The target is a DUF1878 domain-containing protein from Bacillales.

Target sequence: MEEQELLDRLDFIEFRQRLLFENNSYARLLFDHEITREQSDRIYDLLDDFRNSIDNGEDVHHGSFEQRIYEIAPHTSGDYHFAESVAKINHERGSYEEVFEHLYGDAPKFQNYINNHNNN

Starting minibinder: SFKVEDLKNYQFDPASIPKIIKDLEGAAVVLREMLKDGSISKKTRKKVEDELEFSLAFIKKLRQ

Here is the predicted structure of the unmutated complex.
């Protein structure tokens, strides 16, 4: 096997073992969907991009967020539940809270979650 | 990267342990196959060896 290909496989194994070690809801989401370190970094960059758009008063909507997730991790294409979970689980842990709120804050299926979160 | 010493104070959900062990055992198999490649550099071999050591220690911790 080419040494660079072996190093890439090693990096994936190391990243997955890090996710198992962290053992939190977001790490489990990434592990279960076989997200690479590079894809994880790009998802954080995407959350930052959406935060910046919100801070600049630009309209954001879940369709464009979901499409960007599919571009980052093509094996998740069409799985809007994964994209929703990226935003929601970060909201649960106090990260990028405004991103979930602006993308999904009016979605009926999340209203019980939002009400319980705001009361705590 | 993670080290064996990083494992000593962590606790894991018992319901997750069997899947984590299965995943670590799969990783260990791949890492052992990598070590059979005689053409990799000493530096790369050491990285593979260190990661295999971590995987095996992690399994041992989870079985305690």
């Amino acid at each position: 096997m080419e040494e660079q290909e072996l190093l890439d496989r090693l990096d994936f194994i190391e990243f997955r073992q890090r996710l198992l070690f962290e053992n939190n809801s977001y790490a489990r989401l990434l592990f279960d969907h076989e997200i690479t370190r590079e894809q994880s970094d790009r998802i954080y960059d995407l959350l930052d991009d959406f935060r910046n758009s919100i801070d600049n008063g630009e309209d954001v909507h879940h369709g464009s967020f979901e499409q960007r997730i599919y571009e980052i991790a093509p094996h998740t294409s069409g799985d809007y539940h994964f994209a929703e979970s990226v935003a929601k689980i970060n909201h649960e842990r106090g990260s990028y809270e405004e991103v979930f709120e602006h993308l999904y804050g009016d979605a009926p299926k999340f209203q019980n979650y939002i009400n319980n979160h705001n009361n705590n | 990267s993670f080290k064996v010493e990083d494992l000593k104070n962590y606790q894991f959900d018992p319901a997750s342990i069997p899947k984590i062990i299965k995943d670590l055992e799969g990783a260990a198999v791949v890492l052992r196959e990598m070590l059979k490649d005689g053409s990799i550099s000493k530096k790369t071999r050491k990285k593979v060896e260190d990661e295999l050591e971590f995987s095996l220690a992690f399994i041992k911790k989870l079985r305690q």

All structures and outcomes here are computed rather than measured, with each effect inferred by comparing predicted interfaces.

## D23M

Binder Asp23, in helix 2, rests against target Phe31. Would a hydrophobic methionine suit that aromatic neighbour?

Result: The mutant ranks far lower than the starting design, which remains the parent, the best design so far. No reliable binding arrangement emerges, so contacts cannot explain the loss.

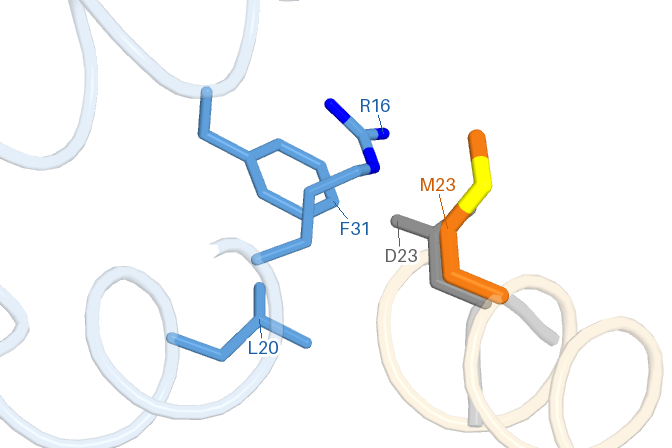
D23M near target Arg16, Leu20 and Phe31, with the old side chain gray, the new one orange and target residues blue. The close-ups each come from a single predicted structure, whose polar contacts are dashed; only those that persist from model to model count as bonds in the text.

## T44K

Binder Thr44, in helix 3, hydrogen-bonds to target Glu3 and touches Leu7. What happens when lysine brings a positive charge here?

Result: Computed binding goes down sharply, and the binder's placement is uncertain. Lysine may be too long for a site that fits threonine, despite the opposite charge nearby.

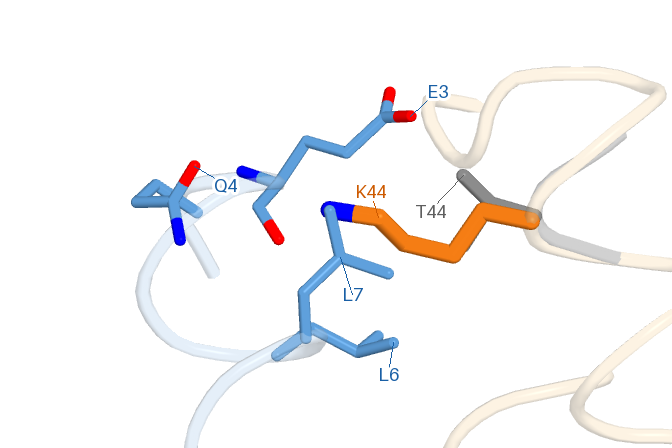
T44K laid onto the parent's pose, with target Glu3, Gln4, Leu6 and Leu7.

## L31Y

Binder Leu31, in helix 2, lies against target Ile13. How does tyrosine fare in its place?

Result: It is predicted to bind much more weakly. There is no dependable structure to inspect, but a bulky ring with a polar tip plausibly disrupts the fit between aliphatic side chains.

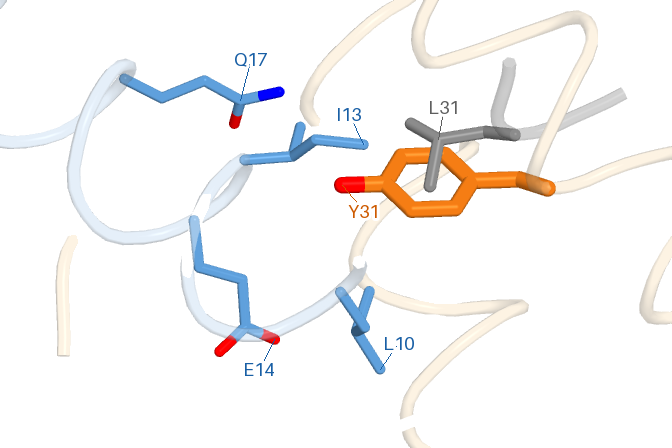
L31Y with target Leu10, Ile13, Glu14 and Gln17.

## D37N

Binder Asp37, in a loop, only grazes target Met1. Does exchanging its carboxylate for an amide matter?

Result: The predicted gain is large, and this mutant becomes the parent. Asn37 hydrogen-bonds to target Glu2, while binder Asp6 loses contact with target Phe21. A neutral hydrogen-bond donor probably suits the target's acidic N-terminal stretch better than another negative charge.

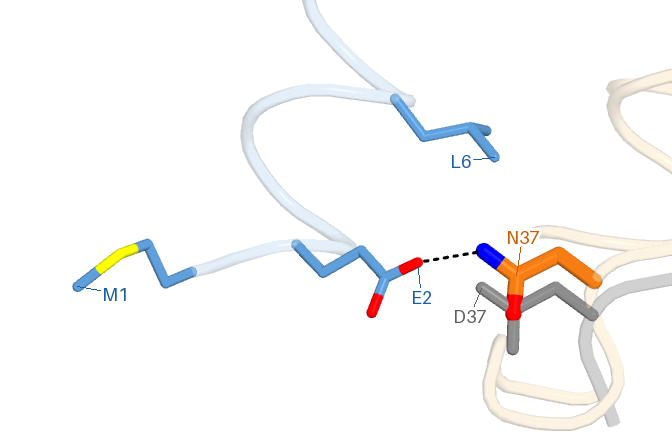
D37N with target Met1, Glu2 and Leu6.

## M34F

Binder Met34, in helix 2, leans on target Leu6 and Arg9. Can phenylalanine do the same job?

Result: This mutant ranks far lower and has no convincing position on the target. A rigid ring may be harder to accommodate than flexible methionine, at least in this parent.

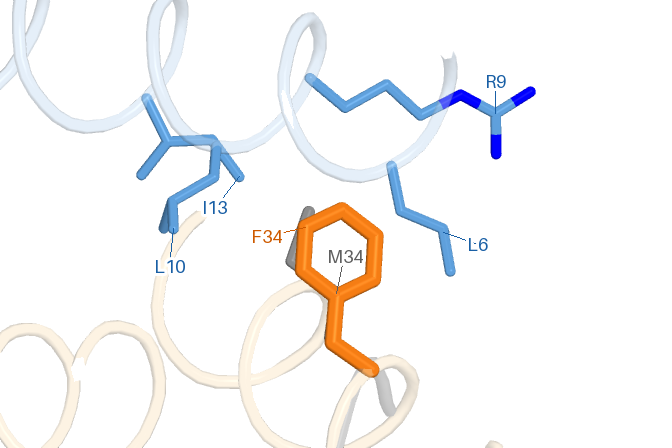
M34F with target Leu6, Arg9, Leu10 and Ile13.

## L24F

Binder Leu24, in helix 2, sits against target Gln17 and Leu20. What does a larger hydrophobic side chain do here?

Result: Phenylalanine brings a large predicted loss and leaves the complex poorly defined. The space may fit branched leucine but not a broad, flat ring.

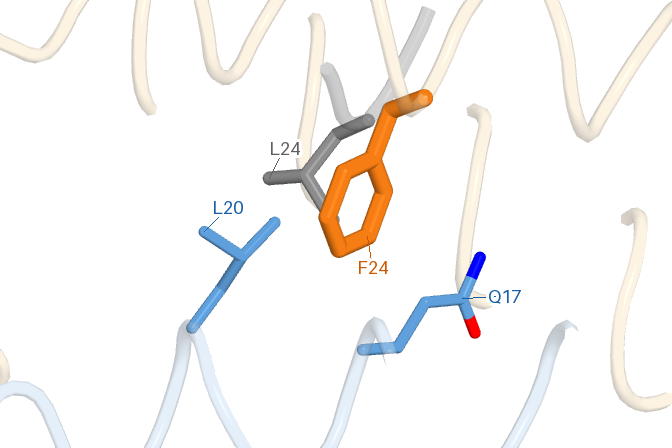
L24F with target Gln17 and Leu20.

## L24H

What if the same Leu24, beside target Gln17 and Leu20, becomes histidine, a smaller and more polar ring?

Result: It too is predicted to bind far worse, with no trustworthy placement. Together, the two substitutions suggest that leucine's aliphatic shape matters here.

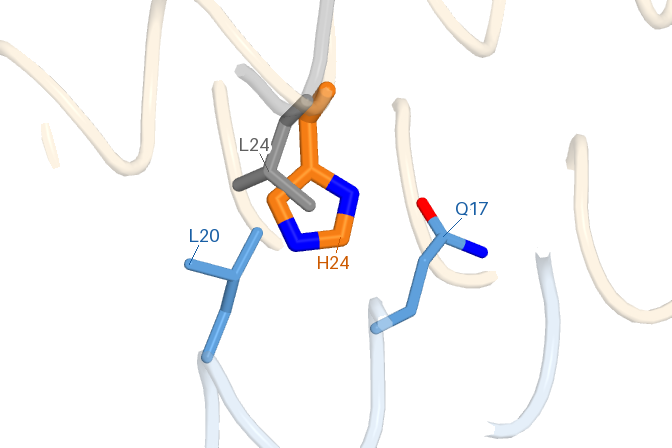
L24H laid onto the parent's pose, with target Gln17 and Leu20.

## T44M

In this parent, Thr44 touches target Glu3 and Leu7 and hydrogen-bonds to the glutamate. How does uncharged methionine compare?

Result: Computed binding falls steeply, and the geometry is unresolved. Methionine and lysine are both long and lack a hydroxyl, so threonine's compactness, its hydrogen bond or both are likely important.

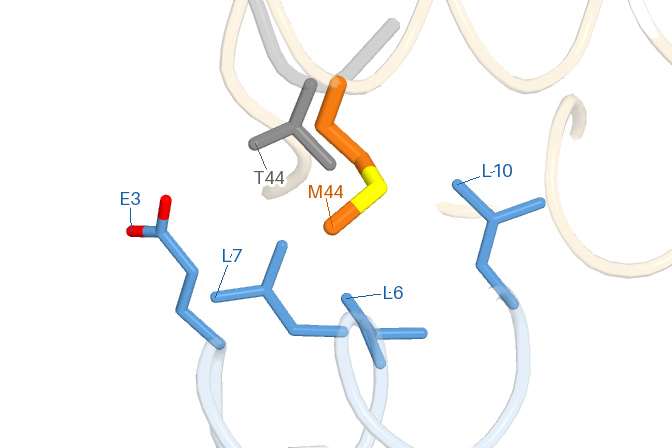
T44M with target Glu3, Leu6, Leu7 and Leu10.

## F2L

Phe2, in the binder's N-terminal loop, contacts target Arg18 and Phe21. What follows from trading its ring for leucine?

Result: The mutant is predicted to bind more tightly and becomes the parent. Leu2 keeps the same partners, while binder Phe12 loses touch with target Asn23. Leucine may fit more easily, though the contacts give no clear reason.

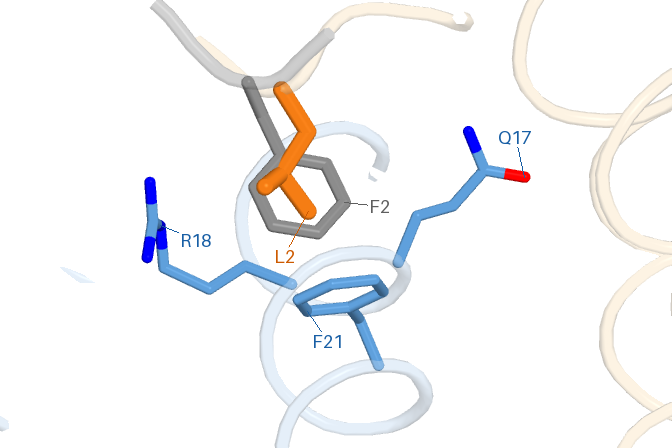
F2L with target Gln17, Arg18 and Phe21.

## M34F alongside Leu2

Binder Met34 still meets target Leu6 and Arg9. What does phenylalanine do now that the parent carries Leu2?

Result: Computed binding is essentially unchanged, and the parent keeps Met34. Phe34 reaches target Met1, Leu10 and Ile13 as well as the old partners, and binder Ile40 meets target Glu3. Broader contact need not raise the rank. Why the earlier loss disappears is unclear, but the substitution's effect seems to depend on its background.

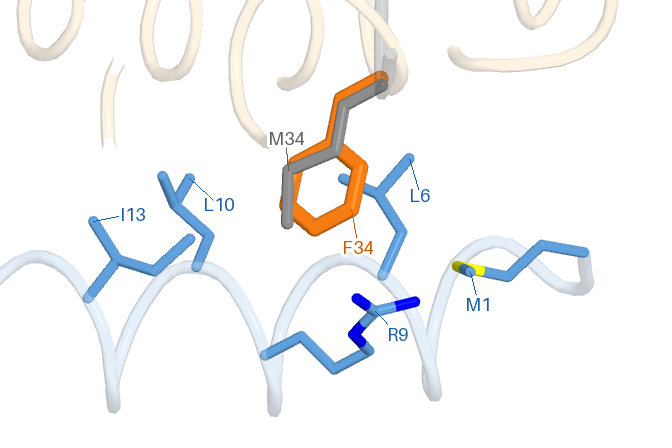
M34F with target Met1, Leu6, Arg9, Leu10 and Ile13.

## L2F and P18K

Binder Leu2 touches target Arg18 and Phe21, whereas Pro18, in binder helix 2, has no consistent target partner. What comes of restoring Phe2 while introducing Lys18?

Result: The pair ranks far lower. Phe2 contacts the same residues, binder Phe12 regains target Asn23, and Lys18 makes no lasting contact. Undoing F2L probably contributes, and P18K might alter the binder's own helix, but their shares are uncertain.

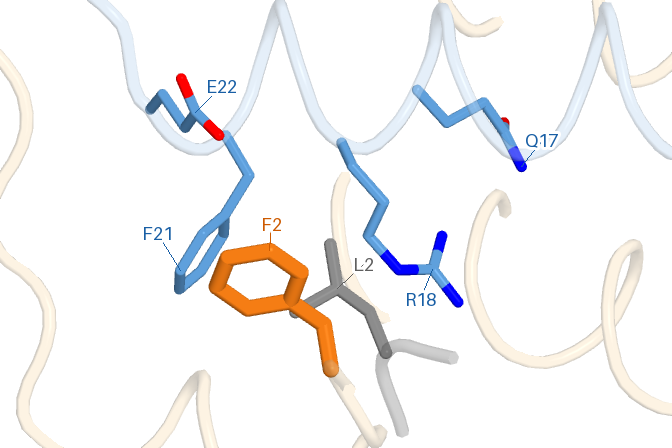
L2F with target Gln17, Arg18, Phe21 and Glu22.

## Y10K and D23E

Tyr10, in a binder loop, lies against target Phe21 and hydrogen-bonds to its backbone. Binder Asp23 now touches target Leu20 and Phe31. How do Lys10 and Glu23 perform together?

Result: Computed binding goes up, and both substitutions enter the parent. Lys10 contacts target Phe21 and Glu22 and hydrogen-bonds to the backbone of each, while Glu23 keeps the aspartate's partners. Binder Asp6 returns to target Phe21, binder Phe12 and Asp13 engage target Asn23, and binder Phe54 leaves target Gln17. Lysine's flexible chain may help its amino group reach backbone carbonyls, but neither substitution can be credited alone.

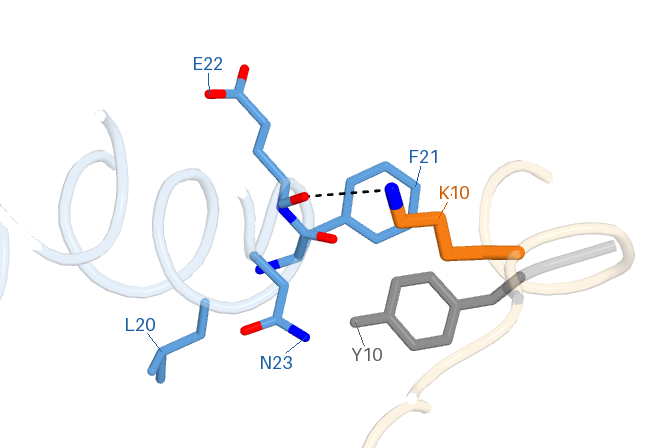
Y10K with target Leu20, Phe21, Glu22 and Asn23.

## F12P and V48I

The binder's loop residue Phe12 touches target Phe21 and Asn23, and its Val48, in helix 3, touches target Leu10. What is the net effect of proline at 12 and isoleucine at 48?

Result: The mutant ranks about level, so the parent stays. Ile48 adds target Leu6, and binder Met34 and Lys47 reach target Leu10. Pro12 has no persistent partner, and binder Asp6 and Lys10 lose target Phe21 and Glu22, respectively. Gains along the helices may offset losses around the loop.

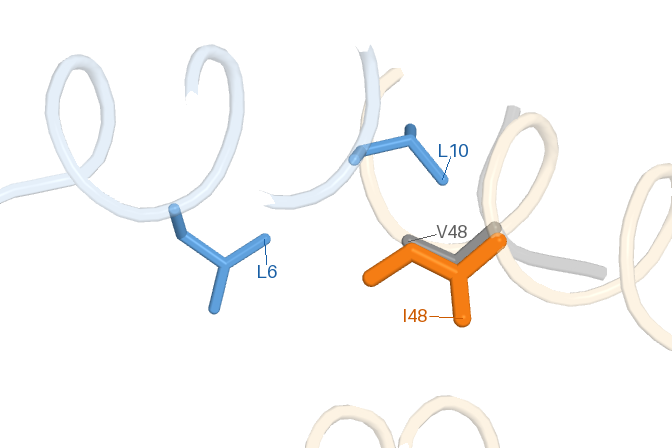
V48I with target Leu6 and Leu10.

## I20D and S55L

Binder Ile20, in helix 2, contacts target Leu20, and binder Ser55, in helix 3, hydrogen-bonds to target Gln17. What if the first turns acidic and the second hydrophobic?

Result: The mutant is predicted to bind worse. Asp20 still meets Leu20 and forms a salt bridge with target Arg28, as binder Glu23 does with target Arg16. However, Leu55 only brushes target Ile13 and Gln17, binder Asp13 and Ser16 lose their hydrogen bonds to target Asn23, and binder Lys19 nears the like-charged Arg28. The salt bridges may not repay these costs, though either substitution could be responsible.

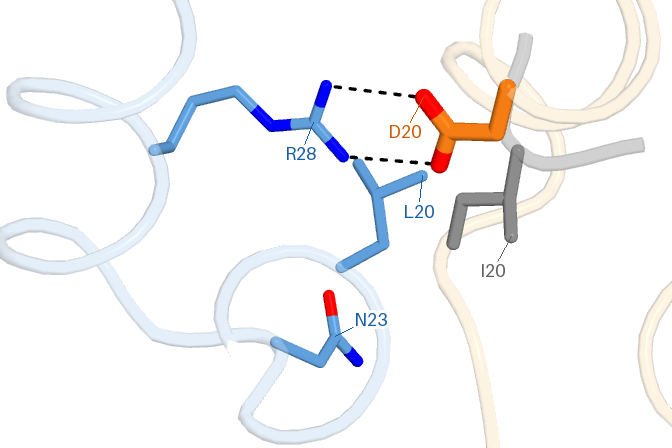
I20D with target Leu20, Asn23 and Arg28.

## E51K

Binder Glu51, in helix 3, touches target Leu10 and the like-charged Glu14, and hydrogen-bonds to target Gln17. What does reversing its charge do?

Result: Computed binding goes down. Lys51 still touches Leu10 and Glu14 but loses the bond to Gln17. Further away, binder Lys10 and Asp13 lose their bonds to target Glu22 and Asn23. These hydrogen bonds seem to be worth more than relief from charge repulsion.

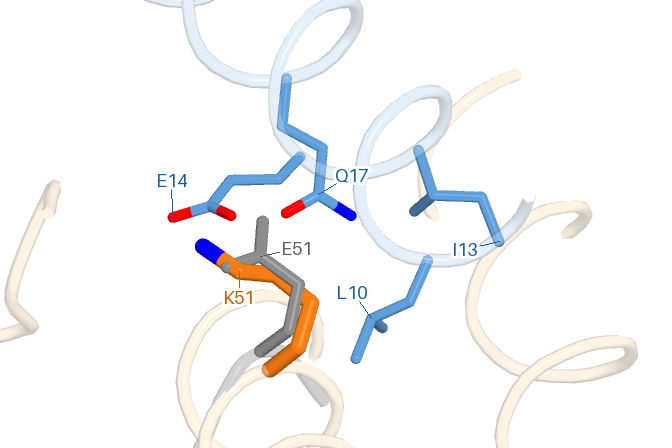
E51K with target Leu10, Ile13, Glu14 and Gln17.

## L2R and L31K

Binder Leu2 rests on target Arg18 and Phe21, and binder Leu31 on target Ile13. How does this acidic target respond to positive charges at both positions?

Result: The predicted loss is large. Arg2 holds no stable contact, and Lys31 leaves Ile13 to touch target Leu10 and hydrogen-bond to Gln17. Binder Lys3 gains a salt bridge with target Glu14, but binder Leu24 loses target Leu20, and hydrogen bonds to target Asn23 disappear. Lost hydrophobic packing is a likely cause, though it cannot be assigned to one substitution.

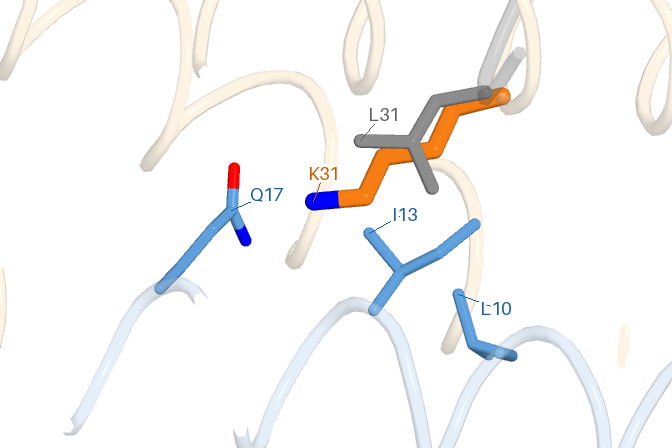
L31K with target Leu10, Ile13 and Gln17.

## The resulting design

The best design of the series carries F2L, Y10K, D23E and D37N. It ranks far higher than the start, and its interface is predicted with confidence.

Final sequence: SLKVEDLKNKQFDPASIPKIIKELEGAAVVLREMLKNGSISKKTRKKVEDELEFSLAFIKKLRQ

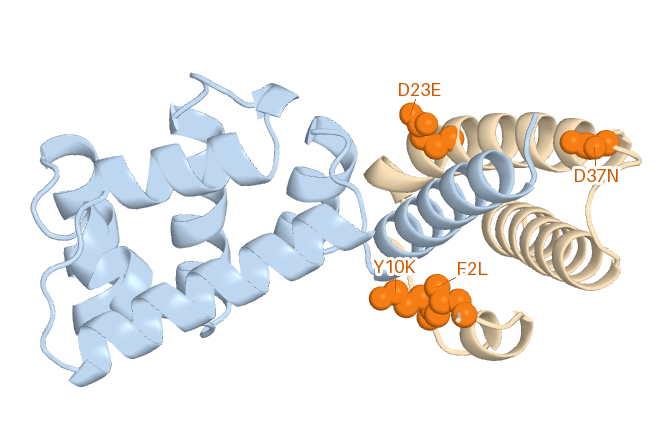
The whole final complex, with the target pale blue, the binder pale orange and side chains that differ from the start as orange spheres.

## What this target wants

The predictions favor aliphatic side chains along the target's hydrophobic helical face: binder Met34 against target Leu6, Val48 against Leu10, Val30 and Leu31 against Ile13, and Ile20 and Leu24 against Leu20. Around target Phe21, they favor leucine at binder position 2, with Leu7, Phe12 and Phe58 also in contact.

Among polar binder residues, they favor neutral Asn37 and compact Thr44 at the target's acidic N-terminus, and Glu51 and Ser55 as hydrogen-bond partners for target Gln17. Binder Lys10, which bonds to the target backbone, is favored in combination with Glu23.

They disfavor rings at binder positions 24 and 31, long side chains at 44, methionine at 23 and lysine at 51, and phenylalanine at 34 is at best neutral. Double mutants that put charges at hydrophobic positions 2, 20 or 31 also rank lower, even when new salt bridges form.